User: The target is a DUF4398 domain-containing protein from Pseudomonas, possibly just one domain of it: MNIQRITSRARFSVGTLVIAAALSACAGAPIPDQQVSLSKDVVNRAVSAEAPQYAPLEMQAAQDKMFLIERALGEKNYPQARLLAEQIEVDANLAERKARTLK

The starting binder is a nanobody: QVQLQESGGGLVQAGGSLRLSCAASGTILSIRWTGWYRQAPGKEREFVATIGSAGFAFYADSVKGRFTISRDNAKNTVYLQMNSLKPEDTAVYYCAVPVGGPRGGQYWGQGTQVTVSS

In silico complex, binder last:
Amino acid sequence: MNIQRITSRARFSVGTLVIAAALSACAGAPIPDQQVSLSKDVVNRAVSAEAPQYAPLEMQAAQDKMFLIERALGEKNYPQARLLAEQIEVDANLAERKARTLK
Amino acid sequence: QVQLQESGGGLVQAGGSLRLSCAASGTILSIRWTGWYRQAPGKEREFVATIGSAGFAFYADSVKGRFTISRDNAKNTVYLQMNSLKPEDTAVYYCAVPVGGPRGGQYWGQGTQVTVSS
């Protein structure tokens, strides 16, 4: 049995896939659609917990950042949009916790 | 130090439309959120919609796609446009503004009756 045939085909195919994968990893910053969608979901959950009533300042901070995300996306500043989405999640989660505690 | 006055309620047939208004006066620069709530006979008050001072609107699932909340800063008025009305929308509608304190209190209007006949 010739081991060289098996190793040659497998190594060549694996080598080609690795090169293609490495080139794909050098692509620029992706559009943060999953993080932005999650941030909207967290805000909606906070509203369902009545956070505008019980944590109006935290909810205002989240709302102001929702406006800034739309600007960042329009400018194609995807790292900033991702950062803002993460900050919205913090504000809205805090607002929800406060609302559930005070209610 | 915020006074709220609702208007625009009435009797309407199912499938019809009404527009409610919530006029605010007093310390209006402190208003961050204005919400609409409703209370049907024999039921607890429930959230309908709210709008923030930056203009983002949020809705209860039962009214999404049928109701639209909006605001006119020049008139210090928040509106609730109610389309495709159903008999289960029958209630007294209240607007409210959070006081902003740790107790979660709100300033409330007197309410306006909405009645949707089948």

Where does it sit?

Advisor: On a helical surface, mainly between target Val43 and Glu70. The binder's CDR1 covers target Pro52 to Gln63, CDR2 reaches Val43, Val47 and Gln60 to Glu70, and CDR3 meets Gln53. Numbering is sequential along each chain, with no antibody scheme. All structures and binding outcomes here are computed, not measured. Each candidate carries mutations in the binder and is compared with the parent sequence, the best design so far.

User: Does p.Gln106Tyr gain or lose affinity?

Advisor: It is predicted to lose affinity. Gln106 in CDR3 packs against target Gln53 and hydrogen-bonds to it, whereas tyrosine only grazes target Pro52. The pose shifts, and binder Arg32, Trp33 and Ser53 each give up a contact. The amide pairing probably helps position the nanobody.

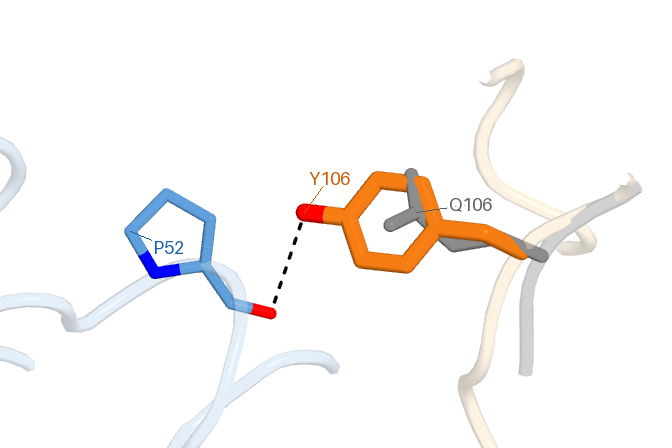
p.Gln106Tyr by target Pro52, with the old binder laid onto the new pose, the old side chain gray, the new one orange and target residues blue. Only one of the repeated predictions is pictured each time, with dashes for its possible hydrogen bonds; the discussion ignores those that don't recur across predictions.

User: What is the expected outcome of p.Phe56Val?

Advisor: Binding is expected to be impaired. Phe56 in CDR2 lies across target Gln63, Met66, Phe67 and Glu70. Valine keeps only Gln63 and Met66, and the backbone hydrogen bond to Gln63 goes too. It seems too short to cover this patch.

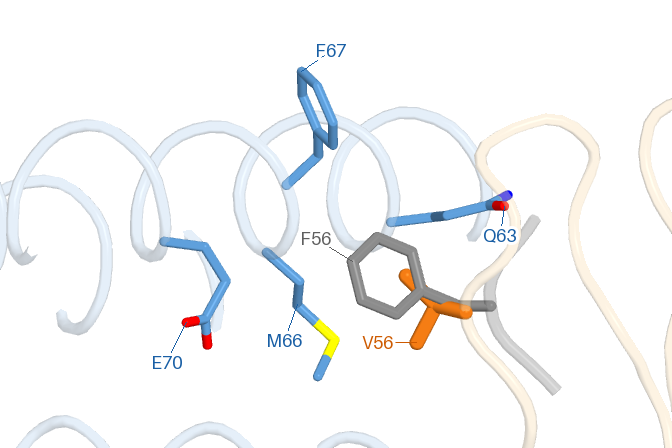
p.Phe56Val with target Gln63, Met66, Phe67 and Glu70.

User: What would you expect from p.Phe58Tyr?

Advisor: Expect stronger binding, probably. This CDR2 ring stays on target Val43 and Val47 but leaves Met66. Binder Ser53 gains a backbone hydrogen bond to target Gln63, while framework Phe47 loses target Val47. That exchange doesn't clearly explain the gain. Tyr58 joins the parent sequence.

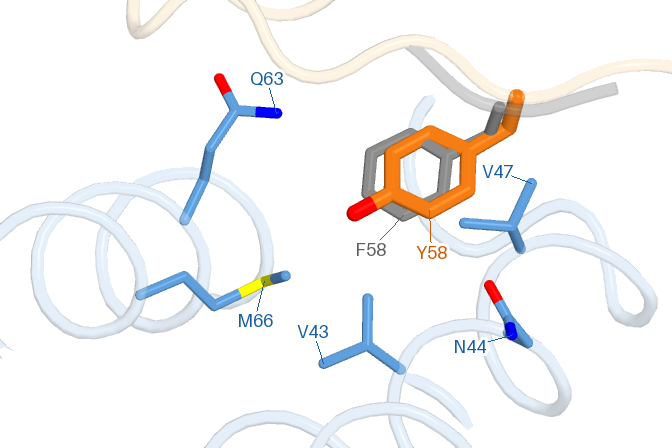
p.Phe58Tyr with target Val43, Val47, Gln63 and Met66.

User: How's binding affected by p.Gly100Tyr?

Advisor: Very negatively, in the prediction. Gly100 in CDR3 only brushes target Pro56, and tyrosine packs against both Pro56 and Leu57. However, binder Gly104 loses its backbone hydrogen bond to target Gln53, suggesting that this loop accommodates the ring at a cost.

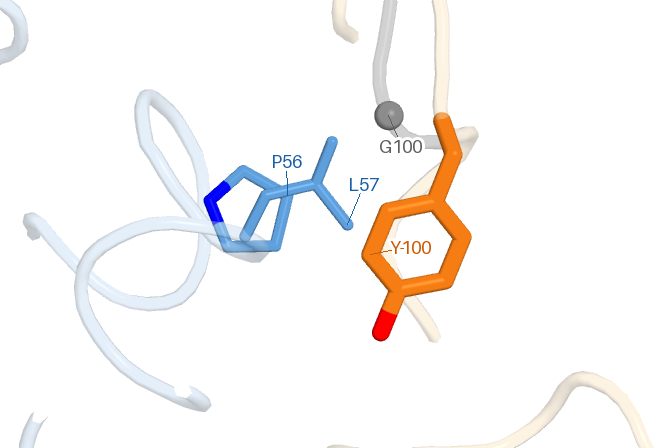
p.Gly100Tyr with target Pro56 and Leu57.

User: Could p.Ala54Ile/p.Pro98Trp/p.Gln106His boost binding?

Advisor: No, it is predicted to reduce binding sharply, and no reliable pose emerges. In the parent sequence, Ala54 holds target Gln63, Pro98 rests on target Gln53 and Pro56, and Gln106 hydrogen-bonds to Gln53. Larger side chains may crowd these spots, but no single mutation can be blamed.

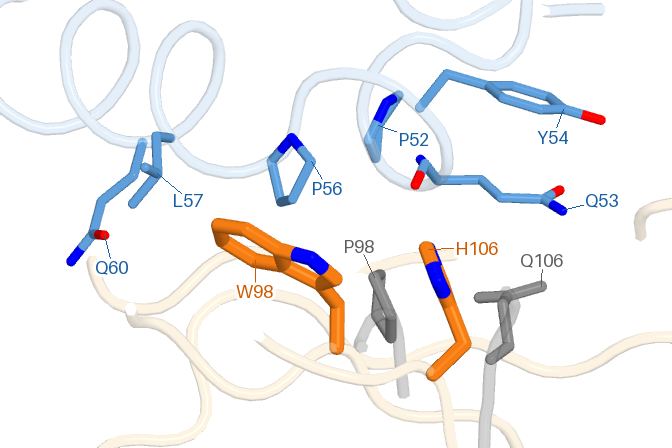
p.Pro98Trp and p.Gln106His laid onto the earlier pose, near target Gln53, Tyr54 and Pro56.

User: Is affinity gained or lost with p.Arg32Glu/p.Tyr58Val/p.Gly104Leu?

Advisor: A large loss is predicted, with no dependable placement. The candidate reverses the charge of Arg32, which contacts target Leu57 and Gln60, removes the ring over target Val43 and Val47, and adds bulk where Gly104 bonds to target Gln53. Any of these could contribute.

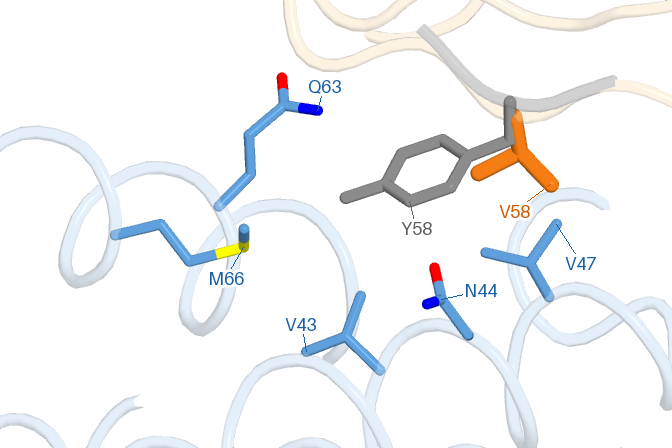
p.Tyr58Val laid onto the earlier pose, near target Val43, Val47 and Met66.

User: What outcome is expected for p.Ser53Asp?

Advisor: Predicted binding is much impaired. Ser53 in CDR2 hydrogen-bonds through its backbone to target Gln63, and with aspartate the complex cannot be modelled convincingly. A negative charge may be unwelcome so close to target Asp64.

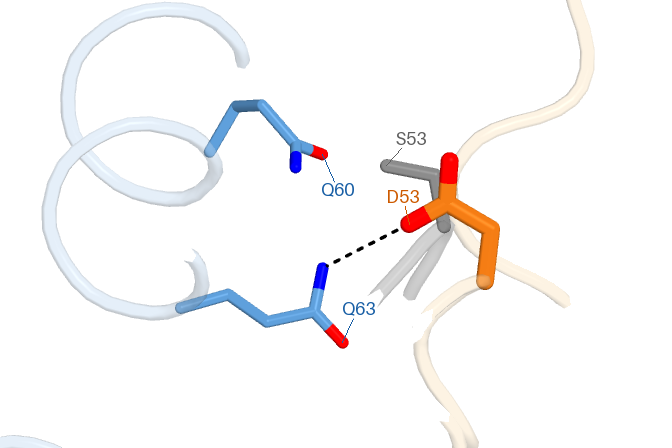
p.Ser53Asp with target Gln60 and Gln63.

User: What should I expect with p.Gly104Trp?

Advisor: Expect far weaker binding. The backbone hydrogen bond from Gly104 to target Gln53 disappears, and tryptophan finds no lasting contact in return. Glycine can adopt backbone angles that other residues resist, which this part of CDR3 may need.

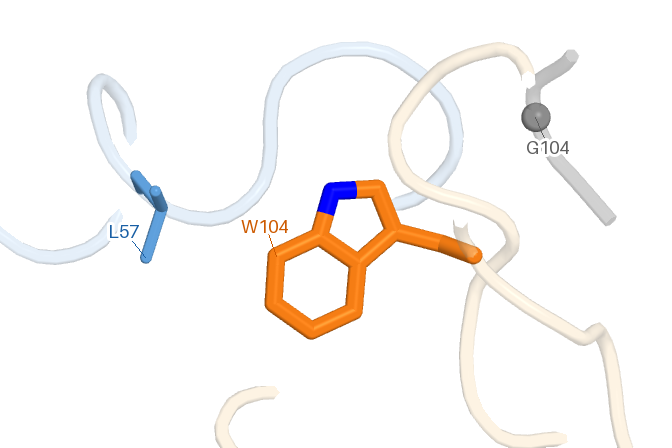
p.Gly104Trp near target Leu57, with the old binder laid onto the new pose.

User: How does p.Gly104Val affect binding?

Advisor: The predicted effect is strongly negative. In place of glycine's bond to target Gln53, valine yields no trustworthy pose at all. It is much smaller than tryptophan, so the trouble apparently goes beyond very bulky side chains.

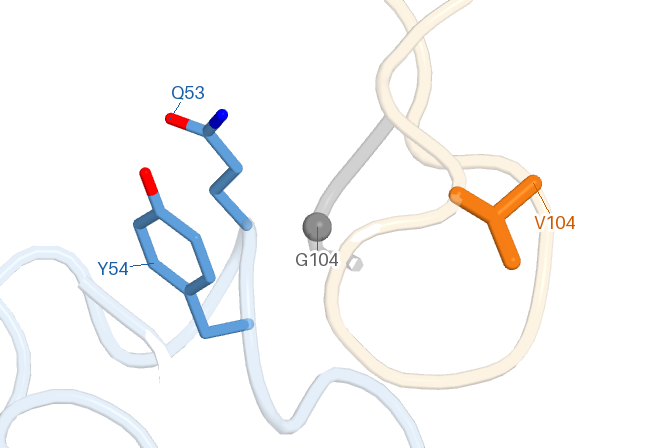
p.Gly104Val laid onto the earlier pose, near target Gln53 and Tyr54.

User: Could p.Ser53Ala/p.Gly100Tyr/p.Pro102Ala strengthen binding?

Advisor: Yes, it is predicted to. Ala53 keeps the backbone bond to target Gln63, and Tyr100 packs against target Leu57. Ala102 loses proline's faint touch on target Leu102, but binder Arg103 now packs there, and Gly104 keeps its bond. Tyr100 alone fared badly, so context matters. Removing proline may let CDR3 accommodate the ring, though that mutation is not isolated. All three enter the parent sequence.

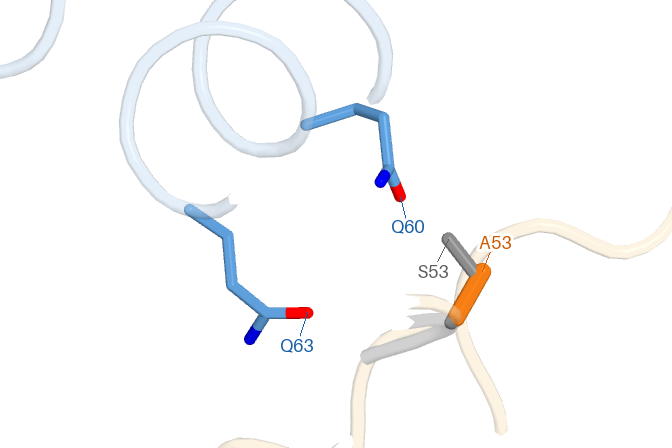
p.Ser53Ala with target Gln60 and Gln63.

User: Does p.Gly52Lys lose or gain affinity?

Advisor: It loses a great deal in the prediction, with no credible pose. Gly52 in CDR2 only skims target Gln63, but the neighbouring binder residues lie close against that helix, probably leaving no room for a long, charged side chain.

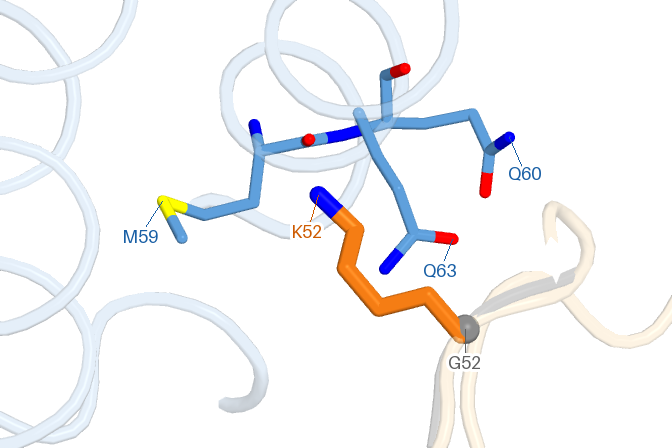
p.Gly52Lys laid onto the earlier pose, near target Met59, Gln60 and Gln63.

User: What's the expected result of p.Ala54His?

Advisor: Binding is expected to improve. Ala54 contacts only target Gln63, whereas histidine packs against Gln63, Asp64 and Phe67 and hydrogen-bonds to Asp64. The backbone bonds from binder positions 54 and 56 to Gln63 go, but a polar ring seems well suited to adjacent acidic and aromatic residues. His54 is carried forward.

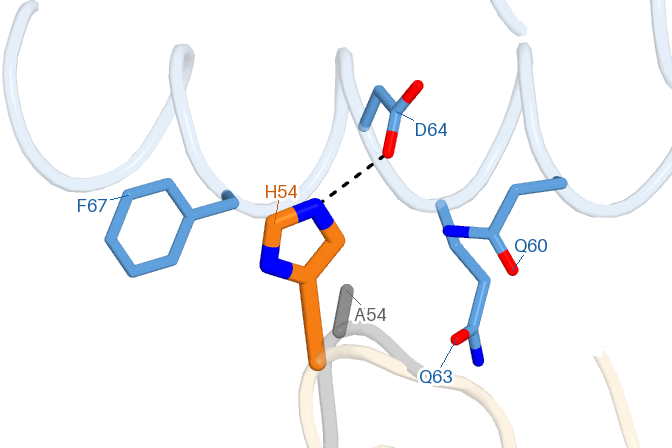
p.Ala54His with target Gln63, Asp64 and Phe67.

User: What would you expect if p.Phe56Leu/p.Tyr58His/p.Tyr100Arg were applied?

Advisor: Expect much weaker binding, most likely. Leu56 regains a backbone bond to target Gln63 but, like valine, misses Phe67 and Glu70. His58 bonds to target Asn44 and keeps Val47, yet loses Val43 and the hydrogen bond that Tyr58 makes to Gln63 in the parent sequence. Arg100 lets go of target Leu57. Lost packing plausibly outweighs the new bonds, though the mutations can't be separated.

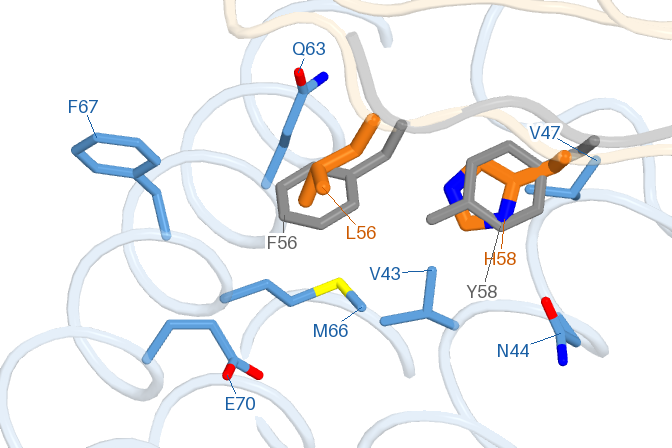
p.Tyr58His and p.Phe56Leu with target Val43, Asn44, Val47, Met66 and Phe67.

User: How's binding affected by p.His54Phe/p.Tyr100Trp/p.Gly104Ser?

Advisor: Severely for the worse, by prediction, and the placement is uncertain. Phenylalanine cannot make histidine's hydrogen bond to target Asp64, tryptophan enlarges the ring that sat on target Leu57, and serine replaces the glycine bonded to target Gln53. Position 104 is already known to be sensitive, so this says little about the other two.

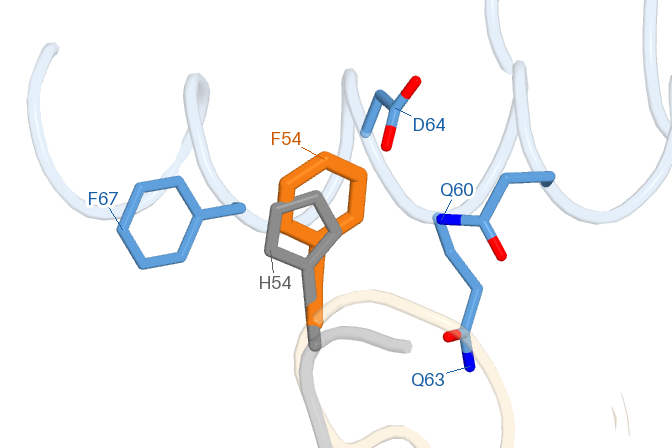
p.His54Phe laid onto the earlier pose, near target Gln63, Asp64 and Phe67.

User: Might p.Arg32Leu/p.Gly52Ser/p.Tyr58Ser boost binding?

Advisor: No, it is predicted to weaken binding greatly, and no convincing complex forms. The parent sequence has Arg32 on target Gln60, Gly52 beside Gln63, and Tyr58 covering Val43 and Val47 while bonding to Gln63. Losing that ring is a plausible cause, but so is crowding at position 52.

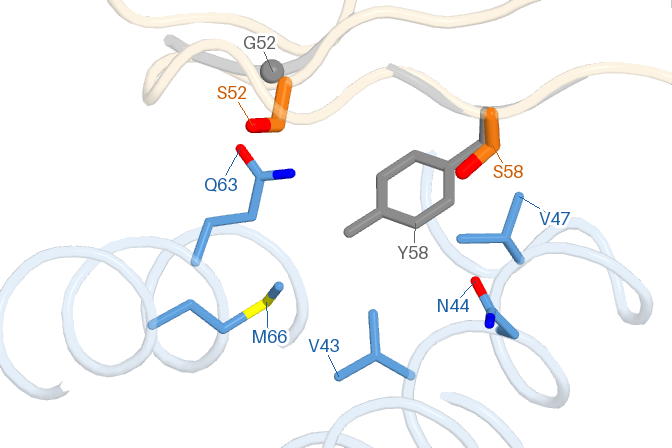
p.Tyr58Ser and p.Gly52Ser laid onto the earlier pose, near target Val43, Val47 and Gln63.

User: Is there an affinity gain or loss with p.Gly104Met?

Advisor: The prediction is a heavy loss. Methionine gives up the backbone bond to target Gln53 and only grazes target Leu102. Binder Arg103 comes off that leucine, and Trp33 off target Pro56. Even a flexible side chain seems unable to stand in for glycine.

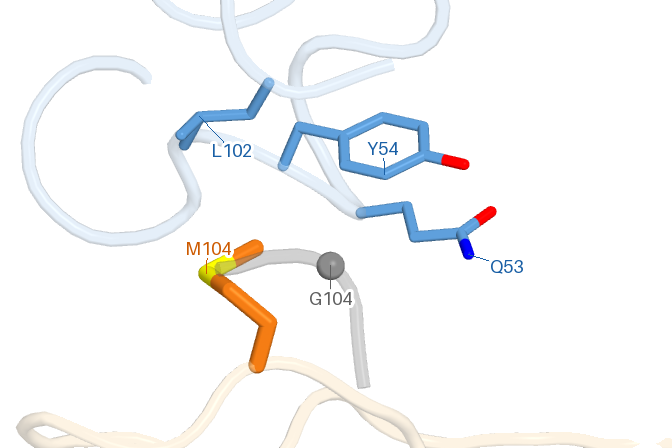
p.Gly104Met with target Gln53, Tyr54 and Leu102.

User: What is the expected outcome for p.Ala53His?

Advisor: Predicted binding is comparable to that of the parent sequence, which stays. Ala53 now only brushes target Gln60 and Gln63. Histidine packs on Gln60 and hydrogen-bonds to Asp64 and, through its backbone, to Gln63. Binder Ile31, Phe56 and Tyr58 also gain contacts, while Arg32 loses target Gln60. The contacts don't explain why this brings no gain.

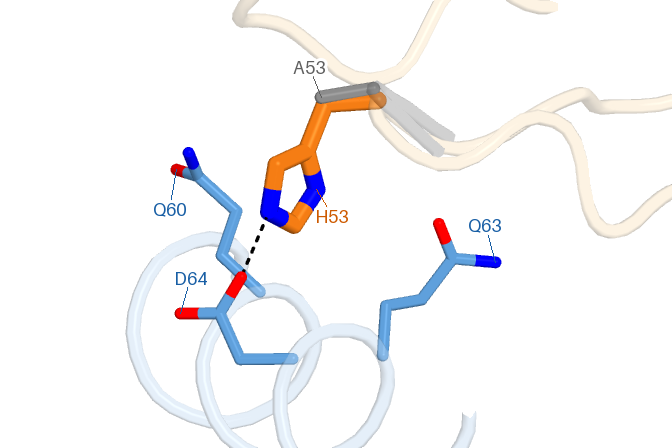
p.Ala53His with target Gln60, Gln63 and Asp64.

User: What should I expect from p.Ile28Thr?

Advisor: Expect roughly unchanged binding. Neither residue at this CDR1 position holds a contact with the target, which probably explains the tolerance despite small rearrangements at binder Arg32, Phe47 and Phe56. The mutation is not kept.

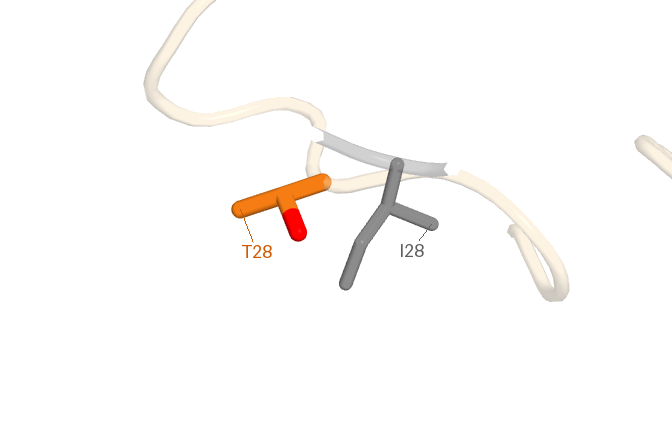
p.Ile28Thr, with no target residue close enough to draw.

User: Which design comes out best overall?

Advisor: The one carrying p.Ser53Ala/p.Ala54His/p.Phe58Tyr/p.Gly100Tyr/p.Pro102Ala. It is predicted to bind far better than the start, with a confidently modelled interface.

Its sequence is: QVQLQESGGGLVQAGGSLRLSCAASGTILSIRWTGWYRQAPGKEREFVATIGAHGFAYYADSVKGRFTISRDNAKNTVYLQMNSLKPEDTAVYYCAVPVYGARGGQYWGQGTQVTVSS

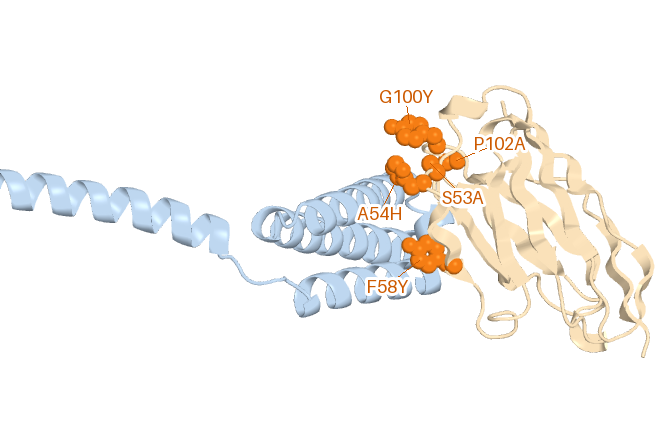
The whole final complex, with the target pale blue, the binder pale orange and side chains that differ from the start as orange spheres.

User: So what does this target want from a binder?

Advisor: The predictions favor rings along CDR2: His54 pairing with target Asp64 beside Phe67, Phe56 spanning target Gln63, Met66, Phe67 and Glu70, and Tyr58 covering target Val43 and Val47 while bonding to Gln63. In CDR1, Trp33 lies across target Pro52, Pro56, Met59 and Gln63, though it is never varied, and Arg32 rests on Gln60.

In CDR3, they favor keeping Pro98, Gly104 and Gln106 around target Gln53, with glycine's backbone bond apparently especially important. Tyr100 on target Leu57 is favored only in the company of Ala53 and Ala102, where binder Arg103 also reaches target Leu102.

They argue against replacing Gly104, putting lysine at 52, aspartate at 53 or tyrosine at 106, and shrinking Phe56. Added contacts alone are no guarantee of better predicted binding, particularly when they cost the hold on target Gln53.